# Fitting a nanobody to a mixed greasy and basic surface

The surface covered here is a patch where oily side chains sit among positively charged ones. It belongs to a DUF5659 domain-containing protein from the Microgenomates group, and the sequence shown may be only one domain of it. The binder is a nanobody, a single antibody domain that reaches its target mainly through three variable loops, CDR1 to CDR3.

Target: MQNSDGESMKNIMPQEYKTKDLGESAALICKSARLLRLERQFDFFWFVFSDKKFCQKITDDYWYGELLVNAKSYQNALRTLKDRLFAQNQ

Starting nanobody: QVQLVETGGGLVQPGGSLKLSCAASGSTSSITVMGWYRQAPGKQRELVATMLGSGGPYSEDSVKGRFTISRDNAKNTVYLQMNSLKPEDTAVYYCNAWDPIDPDANYWGQGTQVTVSS

Predicted starting complex, target first:
């Protein structure tokens, strides 16, 4: 049980979905999953999304090869994520 | 700033129906997605249904076929039609509005209680 204030707001949110895969993350964004933050892990970043069950359905379709997204939206999502990774390394 | 106001909650018998509404006001141009969450006593808040940006409605498996989300863009309002209600649906239902890529664009309503009990 966790009820601390401040940083603990993350602890009372729905379960989170983490991935380091850029392509999967862009697909999640195209399907309106909510990117919460990038978390630094020593030598890489996690893309952290809200609502684990929602994300899992999208990512299952993505990896199975069944997910359809608008091509321009996907390219825009990829660009935005790359820009955010670059900003985090500044 | 965006304000979200939920209405339509209440007490209903099993098998009954309710329609929740969430009206958004303020700087709504920053909102891309609107959806409904619920939180039952002692449980984590969970996503129930959302209007996907380009993909249309989504509902969790536990409510699929019973709950339908819809959106009136002219009114910046989303609705949750809840049919065949079960005691397990008892929870506070929250409206949430967000942008998928911008974590600062995240707004919650106050919640509306739905109680399904005989």
């Amino acid at each position: 049980m966790q009820n601390s204030d401040g940083e603990s707001m993350k602890n009372i949110m729905p379960q989170e979905y983490k991935t380091k895969d850029l392509g999967e993350s862009a697909a999640l964004i195209c399907k309106s999953a909510r990117l919460l933050r990038l978390e630094r892990q020593f030598d890489f970043f996690w893309f952290v999304f809200s609502d684990k069950k929602f994300c899992q359905k999208i990512t299952d379709d993505y990896w199975y090869g069944e997910l359809l997204v608008n091509a321009k939206s996907y390219q825009n999502a990829l660009r935005t994520l790359k820009d955010r990774l670059f900003a985090q390394n500044q | 700033q965006v304000q979200l106001v939920e209405t339509g909650g209440g007490l209903v018998q099993p098998g009954g129906s309710l329609k929740l509404s969430c009206a958004a006001s303020g700087s709504t141009s920053s909102i891309t997605v609107m959806g409904w969450y619920r939180q039952a006593p002692g449980k984590q808040r969970e996503l129930v249904a959302t209007m996907l940006g380009s993909g249309g409605p989504y509902s969790e498996d536990s409510v699929k076929g019973r709950f339908t989300i819809s959106r009136d863009n002219a009114k910046n309002t989303v609705y949750l039609q809840m049919n065949s209600l079960k005691p397990e649906d008892t929870a506070v239902y929250y409206c949430n509005a967000w942008d998928p890529i911008d974590p600062d664009a995240n707004y919650w309503g106050q919640g509306t209680q739905v109680t399904v009990s005989s």

Residues are numbered sequentially along each chain. On the target, the patch runs from a helix end (Ile29, Cys30, Lys31) through a loop (Ser32 to Leu35) into a strand (Leu36, Arg37). Around it lie Asp51, Phe54 and Lys57, the loop residues Val69 and Asn70, and a helix carrying Ala77, Thr80, Leu81 and Arg84.

Everything below, structures and outcomes alike, is computed rather than measured, and the rankings come from a model's own score for the interface. The model does not settle on a reliable placement for the starting nanobody, so its contacts cannot be listed. Each variant is compared with the working design, the best one so far.

1. The first mutation is T50Y, in CDR2. It replaces a small polar side chain with a large aromatic one, and no dependable contact can be assigned to the old Thr50. The modelled interface holds about level, so the working design stays as it was. The placement remains uncertain, and the extra ring brings no clear benefit or cost.

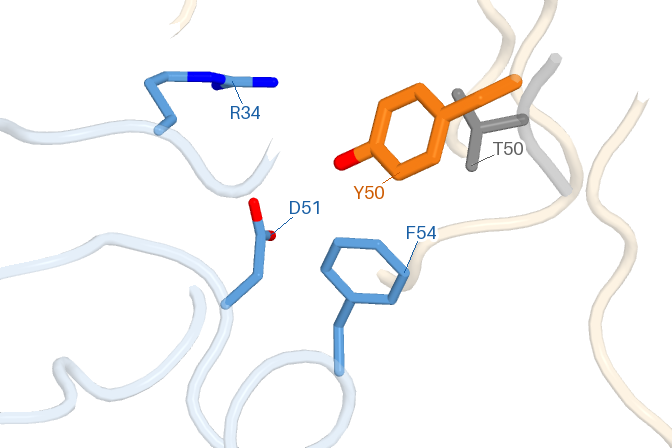
T50Y, with the old side chain in gray, the new one in orange and the target's Arg34, Asp51 and Phe54 in blue. These views use one predicted model apiece and draw its polar contacts as dashes; the text follows the consensus of the predictions, so the two can differ.

2. W98E changes the middle of CDR3, exchanging a broad aromatic ring for a negatively charged chain. Trp98 has no reliably modelled contacts yet. Predicted affinity decreases, and the mutation is dropped. The new pose is no more trustworthy than the old, but losing the aromatic surface is a plausible reason.

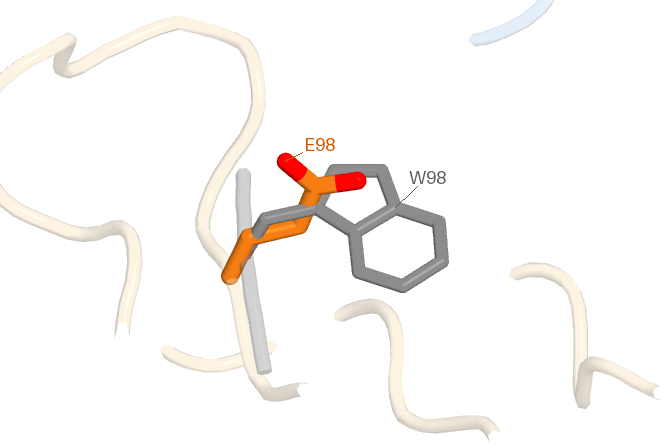
W98E, with the old binder laid onto the new pose; no target residue is close enough to be drawn.

3. P100R/I101Y alters two neighbors in CDR3. A rigid proline becomes a long, positively charged arginine, and an oily isoleucine becomes tyrosine; neither old residue has an assignable contact. The modelled interface deteriorates, and the working design is kept. With no dependable pose and two mutations made together, the cause stays open.

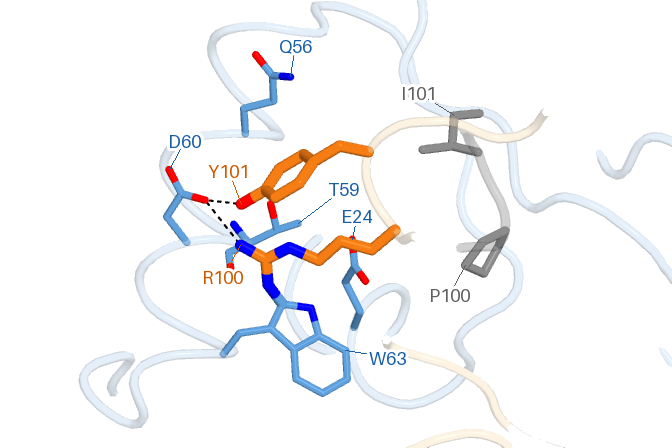
P100R/I101Y, with the old binder laid onto the new pose and the target's Glu24, Gln56, Thr59, Asp60 and Trp63 drawn.

4. I101P tests the second of those positions alone, replacing a flexible oily side chain with a proline ring. The contacts of Ile101 are still unresolved. This variant also ranks below the working design, which carries on unchanged. Proline stiffens the backbone, which may suit the loop poorly here, though the uncertain pose cannot confirm it.

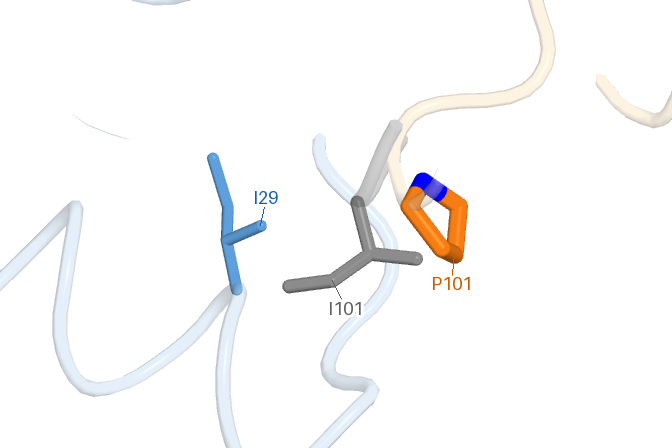
I101P, with the old binder laid onto the new pose and the target's Ile29 drawn.

5. G53A/P100D pairs a small change in CDR2, which adds one methyl group, with a larger one in CDR3, where proline gives way to a negative charge. Neither original residue has a reliable contact. Predicted affinity decreases and both mutations are set aside. The model offers no firm contacts to explain it, and the two effects cannot be separated.

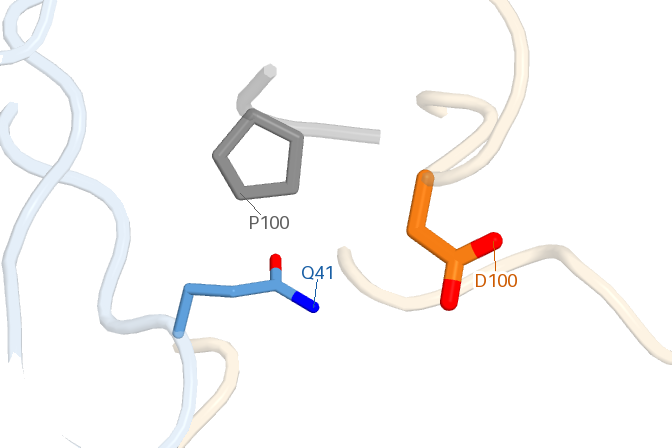
P100D from the G53A/P100D variant, with the old binder laid onto the new pose and the target's Gln41 drawn.

6. L52G strips the side chain from a CDR2 position, turning a bulky oily residue into glycine. What Leu52 touched is unknown. The modelled interface improves, and L52G is carried forward. The model now commits to a placement, in which the backbone of Gly52 hydrogen-bonds to the target's Ser32. With no side chain in the way, the loop can probably come closer.

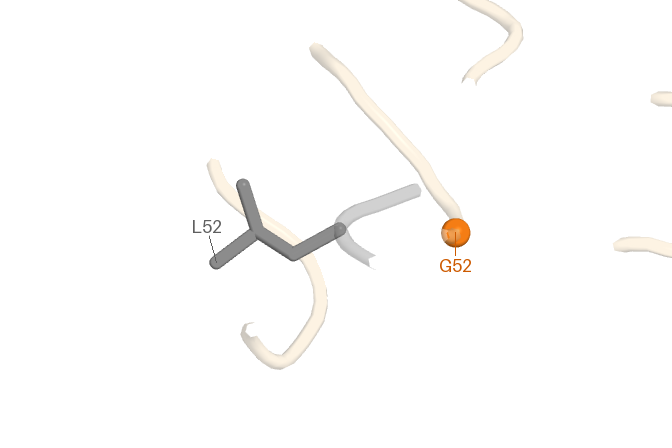
L52G, with the old binder laid onto the new pose; no target residue is close enough to be drawn.

7. P100I returns to CDR3, now with contacts to examine. Pro100 rests against the target's Ile29 and Ser32, and its backbone pairs with that of Leu35. Isoleucine is also oily, but it is more flexible. The modelled interface deteriorates sharply, and Pro100 stays. The reliable placement is lost, so no new contacts can be read. Oiliness alone evidently does not replace proline, whose rigidity may matter.

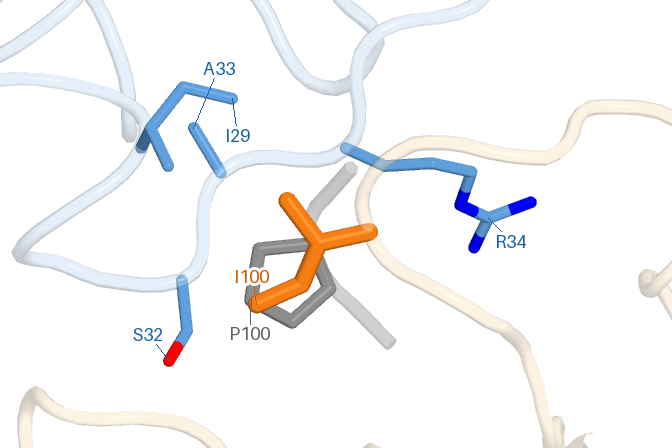
P100I, with the target's Ile29, Ser32, Ala33 and Arg34 drawn.

8. W98Y swaps one aromatic residue for a smaller one bearing a hydroxyl group. In the working design, the side chain of Trp98 hydrogen-bonds to the backbone of the target's Ser32 and lies against Arg34. Predicted affinity increases, and W98Y joins the working design. Tyr98 keeps both contacts, while nearby Ile101 gains contact with Ala77, and Pro103 with Leu35 and Leu36. The smaller ring may let the rest of CDR3 settle closer.

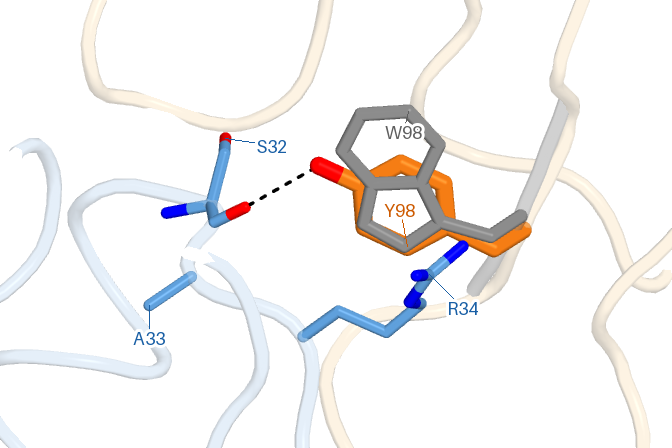
W98Y, with the target's Ser32, Ala33 and Arg34 drawn.

9. P103F puts a large aromatic ring further along CDR3, where Pro103 sits against the target's Leu35 and Leu36. The modelled interface deteriorates sharply, so proline remains. Phe103 actually touches more of the target, adding Arg37 and Arg84 to the two leucines, but Ile101 loses its contact with Ala77. The ring's bulk may disturb the loop around it; more contact is not automatically better contact.

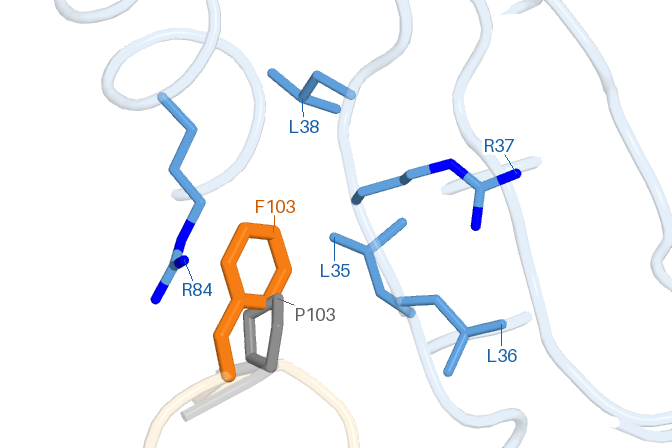
P103F, with the target's Leu35, Leu36, Arg37, Leu38 and Arg84 drawn.

10. P100N offers a polar side chain where Pro100 touches the target's Ile29 and Ser32 and pairs its backbone with Leu35. Predicted affinity decreases, and the mutation is not kept. The Asn100 side chain does hydrogen-bond to the backbones of Ile29 and Ala33, and the Leu35 pairing survives. However, Ile101 loses Ala77 and Leu81, and Pro103 loses Leu35. The new polar contacts probably do not repay that lost oily contact.

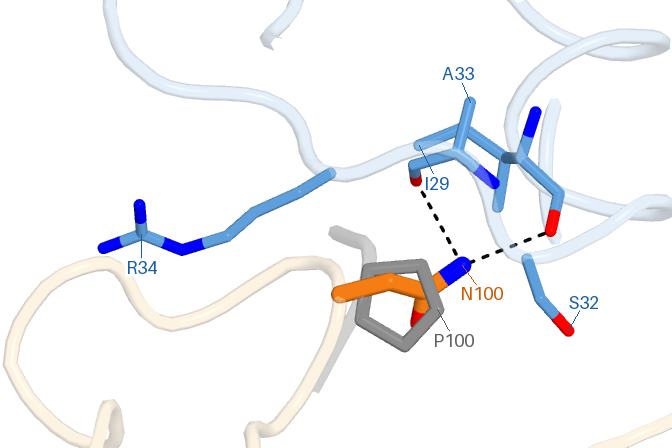
P100N, with the target's Ile29, Ser32, Ala33 and Arg34 drawn.

11. N106F lies near the end of CDR3, where Asn106 both hydrogen-bonds to the target's Arg34 and rests against it. The replacement is aromatic and cannot form a side-chain hydrogen bond of that kind. The modelled interface deteriorates, and asparagine stays. Phe106 still lies against Arg34, but Ile101 loses Ala77 and Pro103 loses Leu35. The missing polar group is one likely part of the cost.

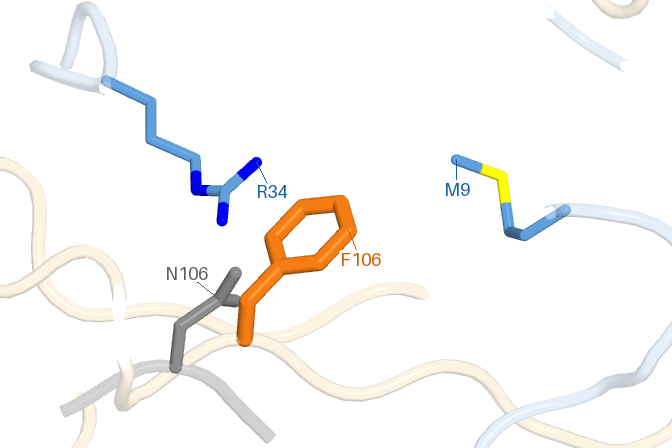
N106F, with the target's Met9 and Arg34 drawn.

12. V33A/S54D trims a CDR1 side chain and adds a negative charge in CDR2. Val33 leans on the target's Ser32, while the side chain of Ser54 hydrogen-bonds to the backbone of Cys30. Predicted affinity increases greatly, and both mutations are carried forward. Ala33 keeps only a marginal contact with Ser32. Asp54 touches Cys30, Val69 and Asn70; its side chain hydrogen-bonds to the backbone of Asn70, and its own backbone bonds to Cys30 and Lys31. Thr50 now meets Phe54. The new contacts gather around Asp54, whose polar, charged group suits such bonding, but the pair was tried together and neither mutation can be credited alone.

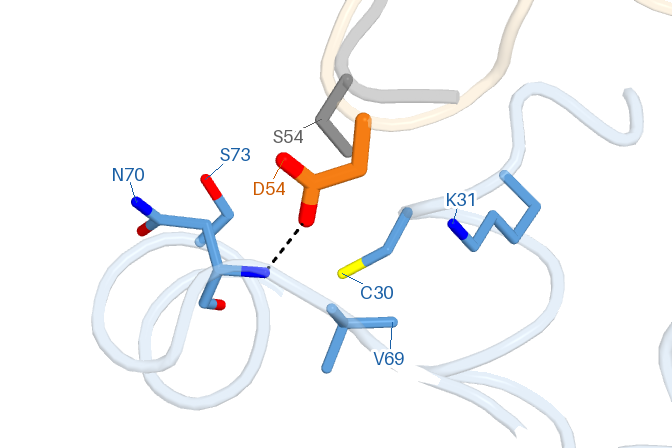
S54D from the V33A/S54D variant, with the target's Cys30, Lys31, Val69, Asn70 and Ser73 drawn.

13. Y98W puts the original tryptophan back into the improved background. Tyr98 hydrogen-bonds through its side chain to the backbone of the target's Ser32 and lies against Arg34. The modelled interface deteriorates sharply, and tyrosine is retained. Trp98 preserves both contacts, and Tyr58 even gains one with Lys57, so the contact list does not explain the drop. Tryptophan's greater size is a possible cause.

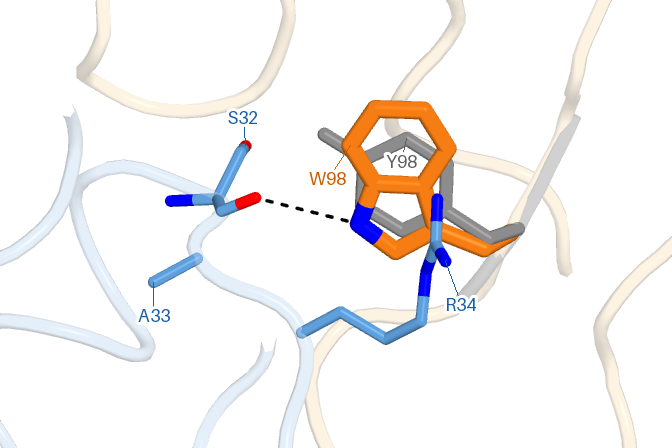
Y98W, with the target's Ser32, Ala33 and Arg34 drawn.

14. Y58V replaces an aromatic ring in CDR2 with a short, branched side chain. Tyr58 rests against the target's Phe54. Predicted affinity falls steeply, so Tyr58 stays. Val58 still touches Phe54, and the binder's Glu60 gains a salt bridge with Lys53, yet backbone hydrogen bonds from Asp54 to Lys31 and from Gly55 to Cys30 disappear. A likely factor is that valine offers Phe54 less surface and no ring.

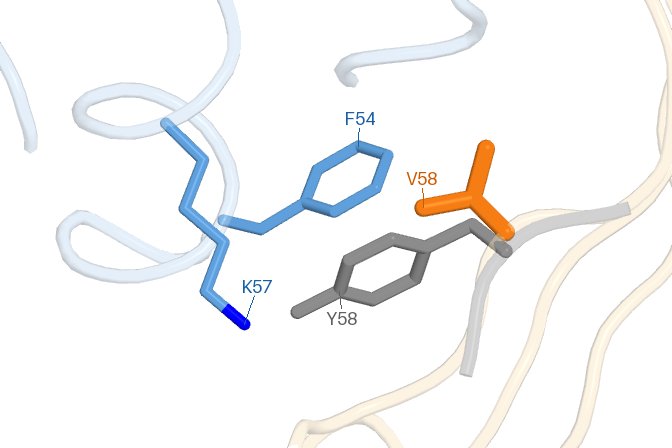
Y58V, with the target's Phe54 and Lys57 drawn.

15. G52Y/Y58R makes two large changes in CDR2. Gly52 hydrogen-bonds through its backbone to the target's Ser32, and Tyr58 lies against Phe54. The modelled interface is much worse, and neither mutation is kept. The binder shifts on the surface. Tyr52 and Arg58 both engage Asp51, the latter through a salt bridge, but Tyr37 loses its own contacts with Asp51, Leu47 leaves Phe54, and Glu60 ends up near Asp51, a like charge. Bulk at position 52 may force the shift, though the paired mutations leave that unproven.

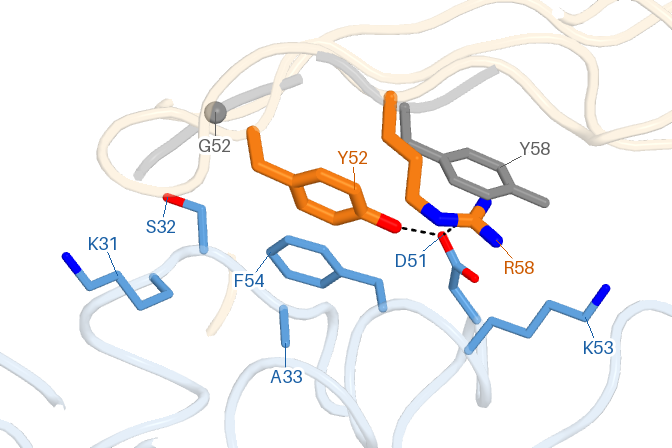
G52Y/Y58R, with the old binder laid onto the new pose and the target's Lys31, Ser32, Ala33, Asp51, Lys53 and Phe54 drawn.

16. G52L/N106D restores the original leucine in CDR2 and adds a negative charge in CDR3. Gly52 holds its backbone hydrogen bond to the target's Ser32; Asn106 now only rests against Arg34. Predicted affinity drops heavily, and the working design stands. Asp106 forms a salt bridge with Arg34, and Leu52 reaches Lys31 and Phe54, but Asp54 loses its contacts with Cys30 and its backbone bond to Lys31. Leucine's bulk may displace that part of CDR2, although the two effects remain entangled.

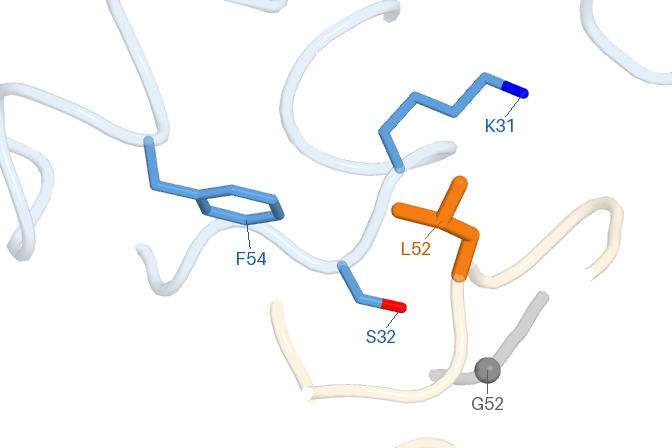
G52L from the G52L/N106D variant, with the old binder laid onto the new pose and the target's Lys31, Ser32 and Phe54 drawn.

17. N106Y tries a ring with a hydroxyl group where Asn106 lies against the target's Arg34. The modelled interface deteriorates sharply, and asparagine is kept. Tyr106 maintains the Arg34 contact and Tyr58 gains Lys57, while Pro103 loses Leu36. The small change in contacts hardly accounts for so large a fall; the ring's size may be the problem.

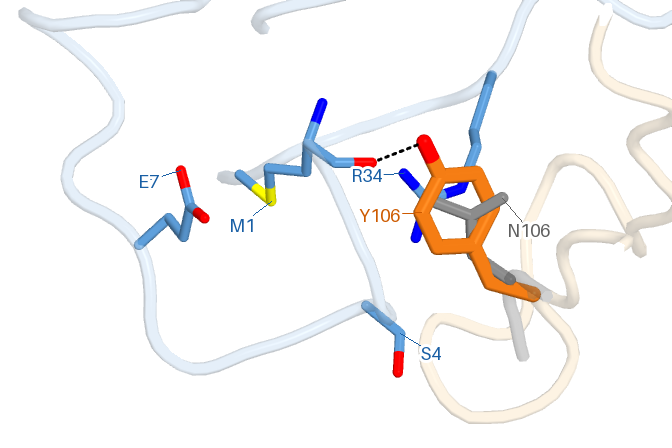
N106Y, with the target's Met1, Ser4, Glu7 and Arg34 drawn.

18. P103L keeps an oily side chain but gives up proline's rigid ring. Pro103 touches the target's Leu35 and Leu36. Predicted affinity decreases, and proline remains. Leu103 reaches only Leu36, and Gly55 loses its backbone pairing with Cys30, despite new contacts from Asp54 to Lys31 and Tyr58 to Lys57. The more flexible side chain may fit this spot less well.

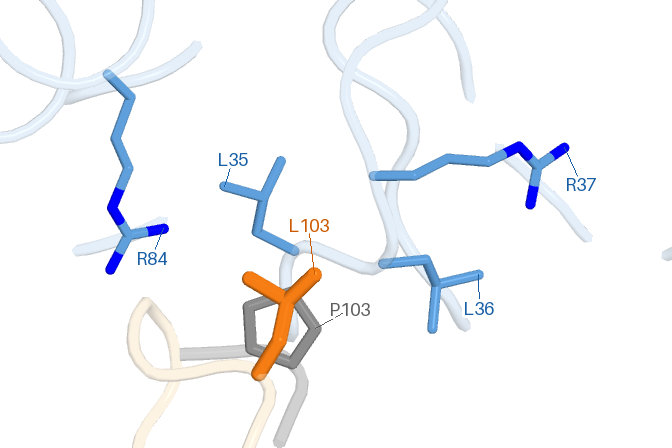
P103L, with the target's Leu35, Leu36, Arg37 and Arg84 drawn.

19. G55F adds a large ring to CDR2, where the backbone of Gly55 pairs with that of the target's Cys30. The modelled interface deteriorates, and glycine stays. Phe55 lies against Lys31, but the Cys30 pairing is gone, as is Asp54's backbone bond to Lys31. The bulky side chain probably keeps the backbone from sitting as close.

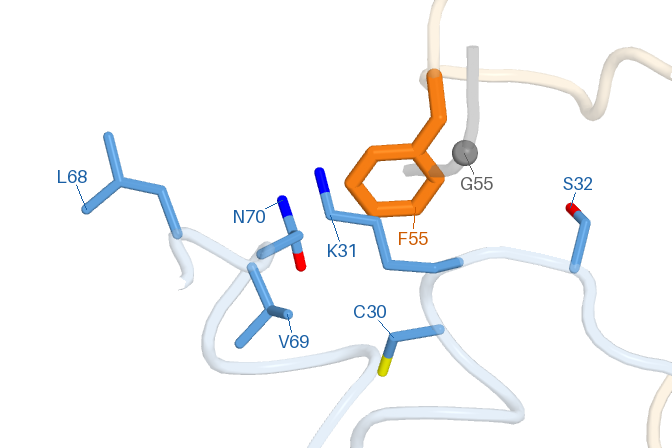
G55F, with the target's Cys30, Lys31, Ser32, Leu68, Val69 and Asn70 drawn.

The best design overall is therefore the one reached with V33A/S54D, which also carries L52G and W98Y. Its predicted interface is confident and ranks far above the starting nanobody.

Final nanobody: QVQLVETGGGLVQPGGSLKLSCAASGSTSSITAMGWYRQAPGKQRELVATMGGDGGPYSEDSVKGRFTISRDNAKNTVYLQMNSLKPEDTAVYYCNAYDPIDPDANYWGQGTQVTVSS

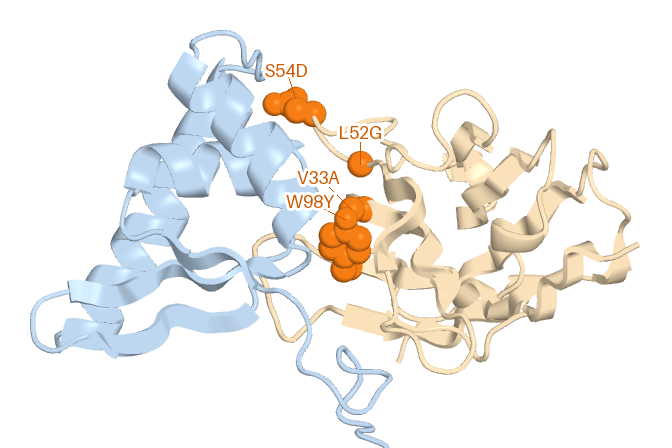
The whole final complex, with the target in pale blue, the binder in pale orange and the side chains that differ from the start as orange spheres.

Taken together, the predictions favor a binder that brings a slim CDR2 close to the target and lays a shaped, partly rigid CDR3 across its oily patch. In CDR2, glycine at 52 and 55 lets the backbone bond to Ser32 and Cys30, and large side chains there are best avoided, though the later tests at 52 came with other mutations. Aspartate at 54 makes many contacts around Cys30 and Asn70, but its benefit is not separated from that of V33A. Position 58 favors an aromatic ring against Phe54.

In CDR3, position 98 wants tyrosine: aromatic, able to hydrogen-bond, and smaller than tryptophan. Proline is favored at 100 and 103, where neither other oily residues nor, at 100, polar ones do as well. Isoleucine at 101 reaches Ile29, Ala77, Thr80 and Leu81, and the replacements tried, one of them paired, rank lower, though only in early, uncertain poses. Asparagine suits 106 beside Arg34; aromatic rings there are disfavored, and aspartate remains unresolved because it was tested only alongside G52L. Above all, an added contact or salt bridge is no reliable sign of gain if it disturbs the contacts around it.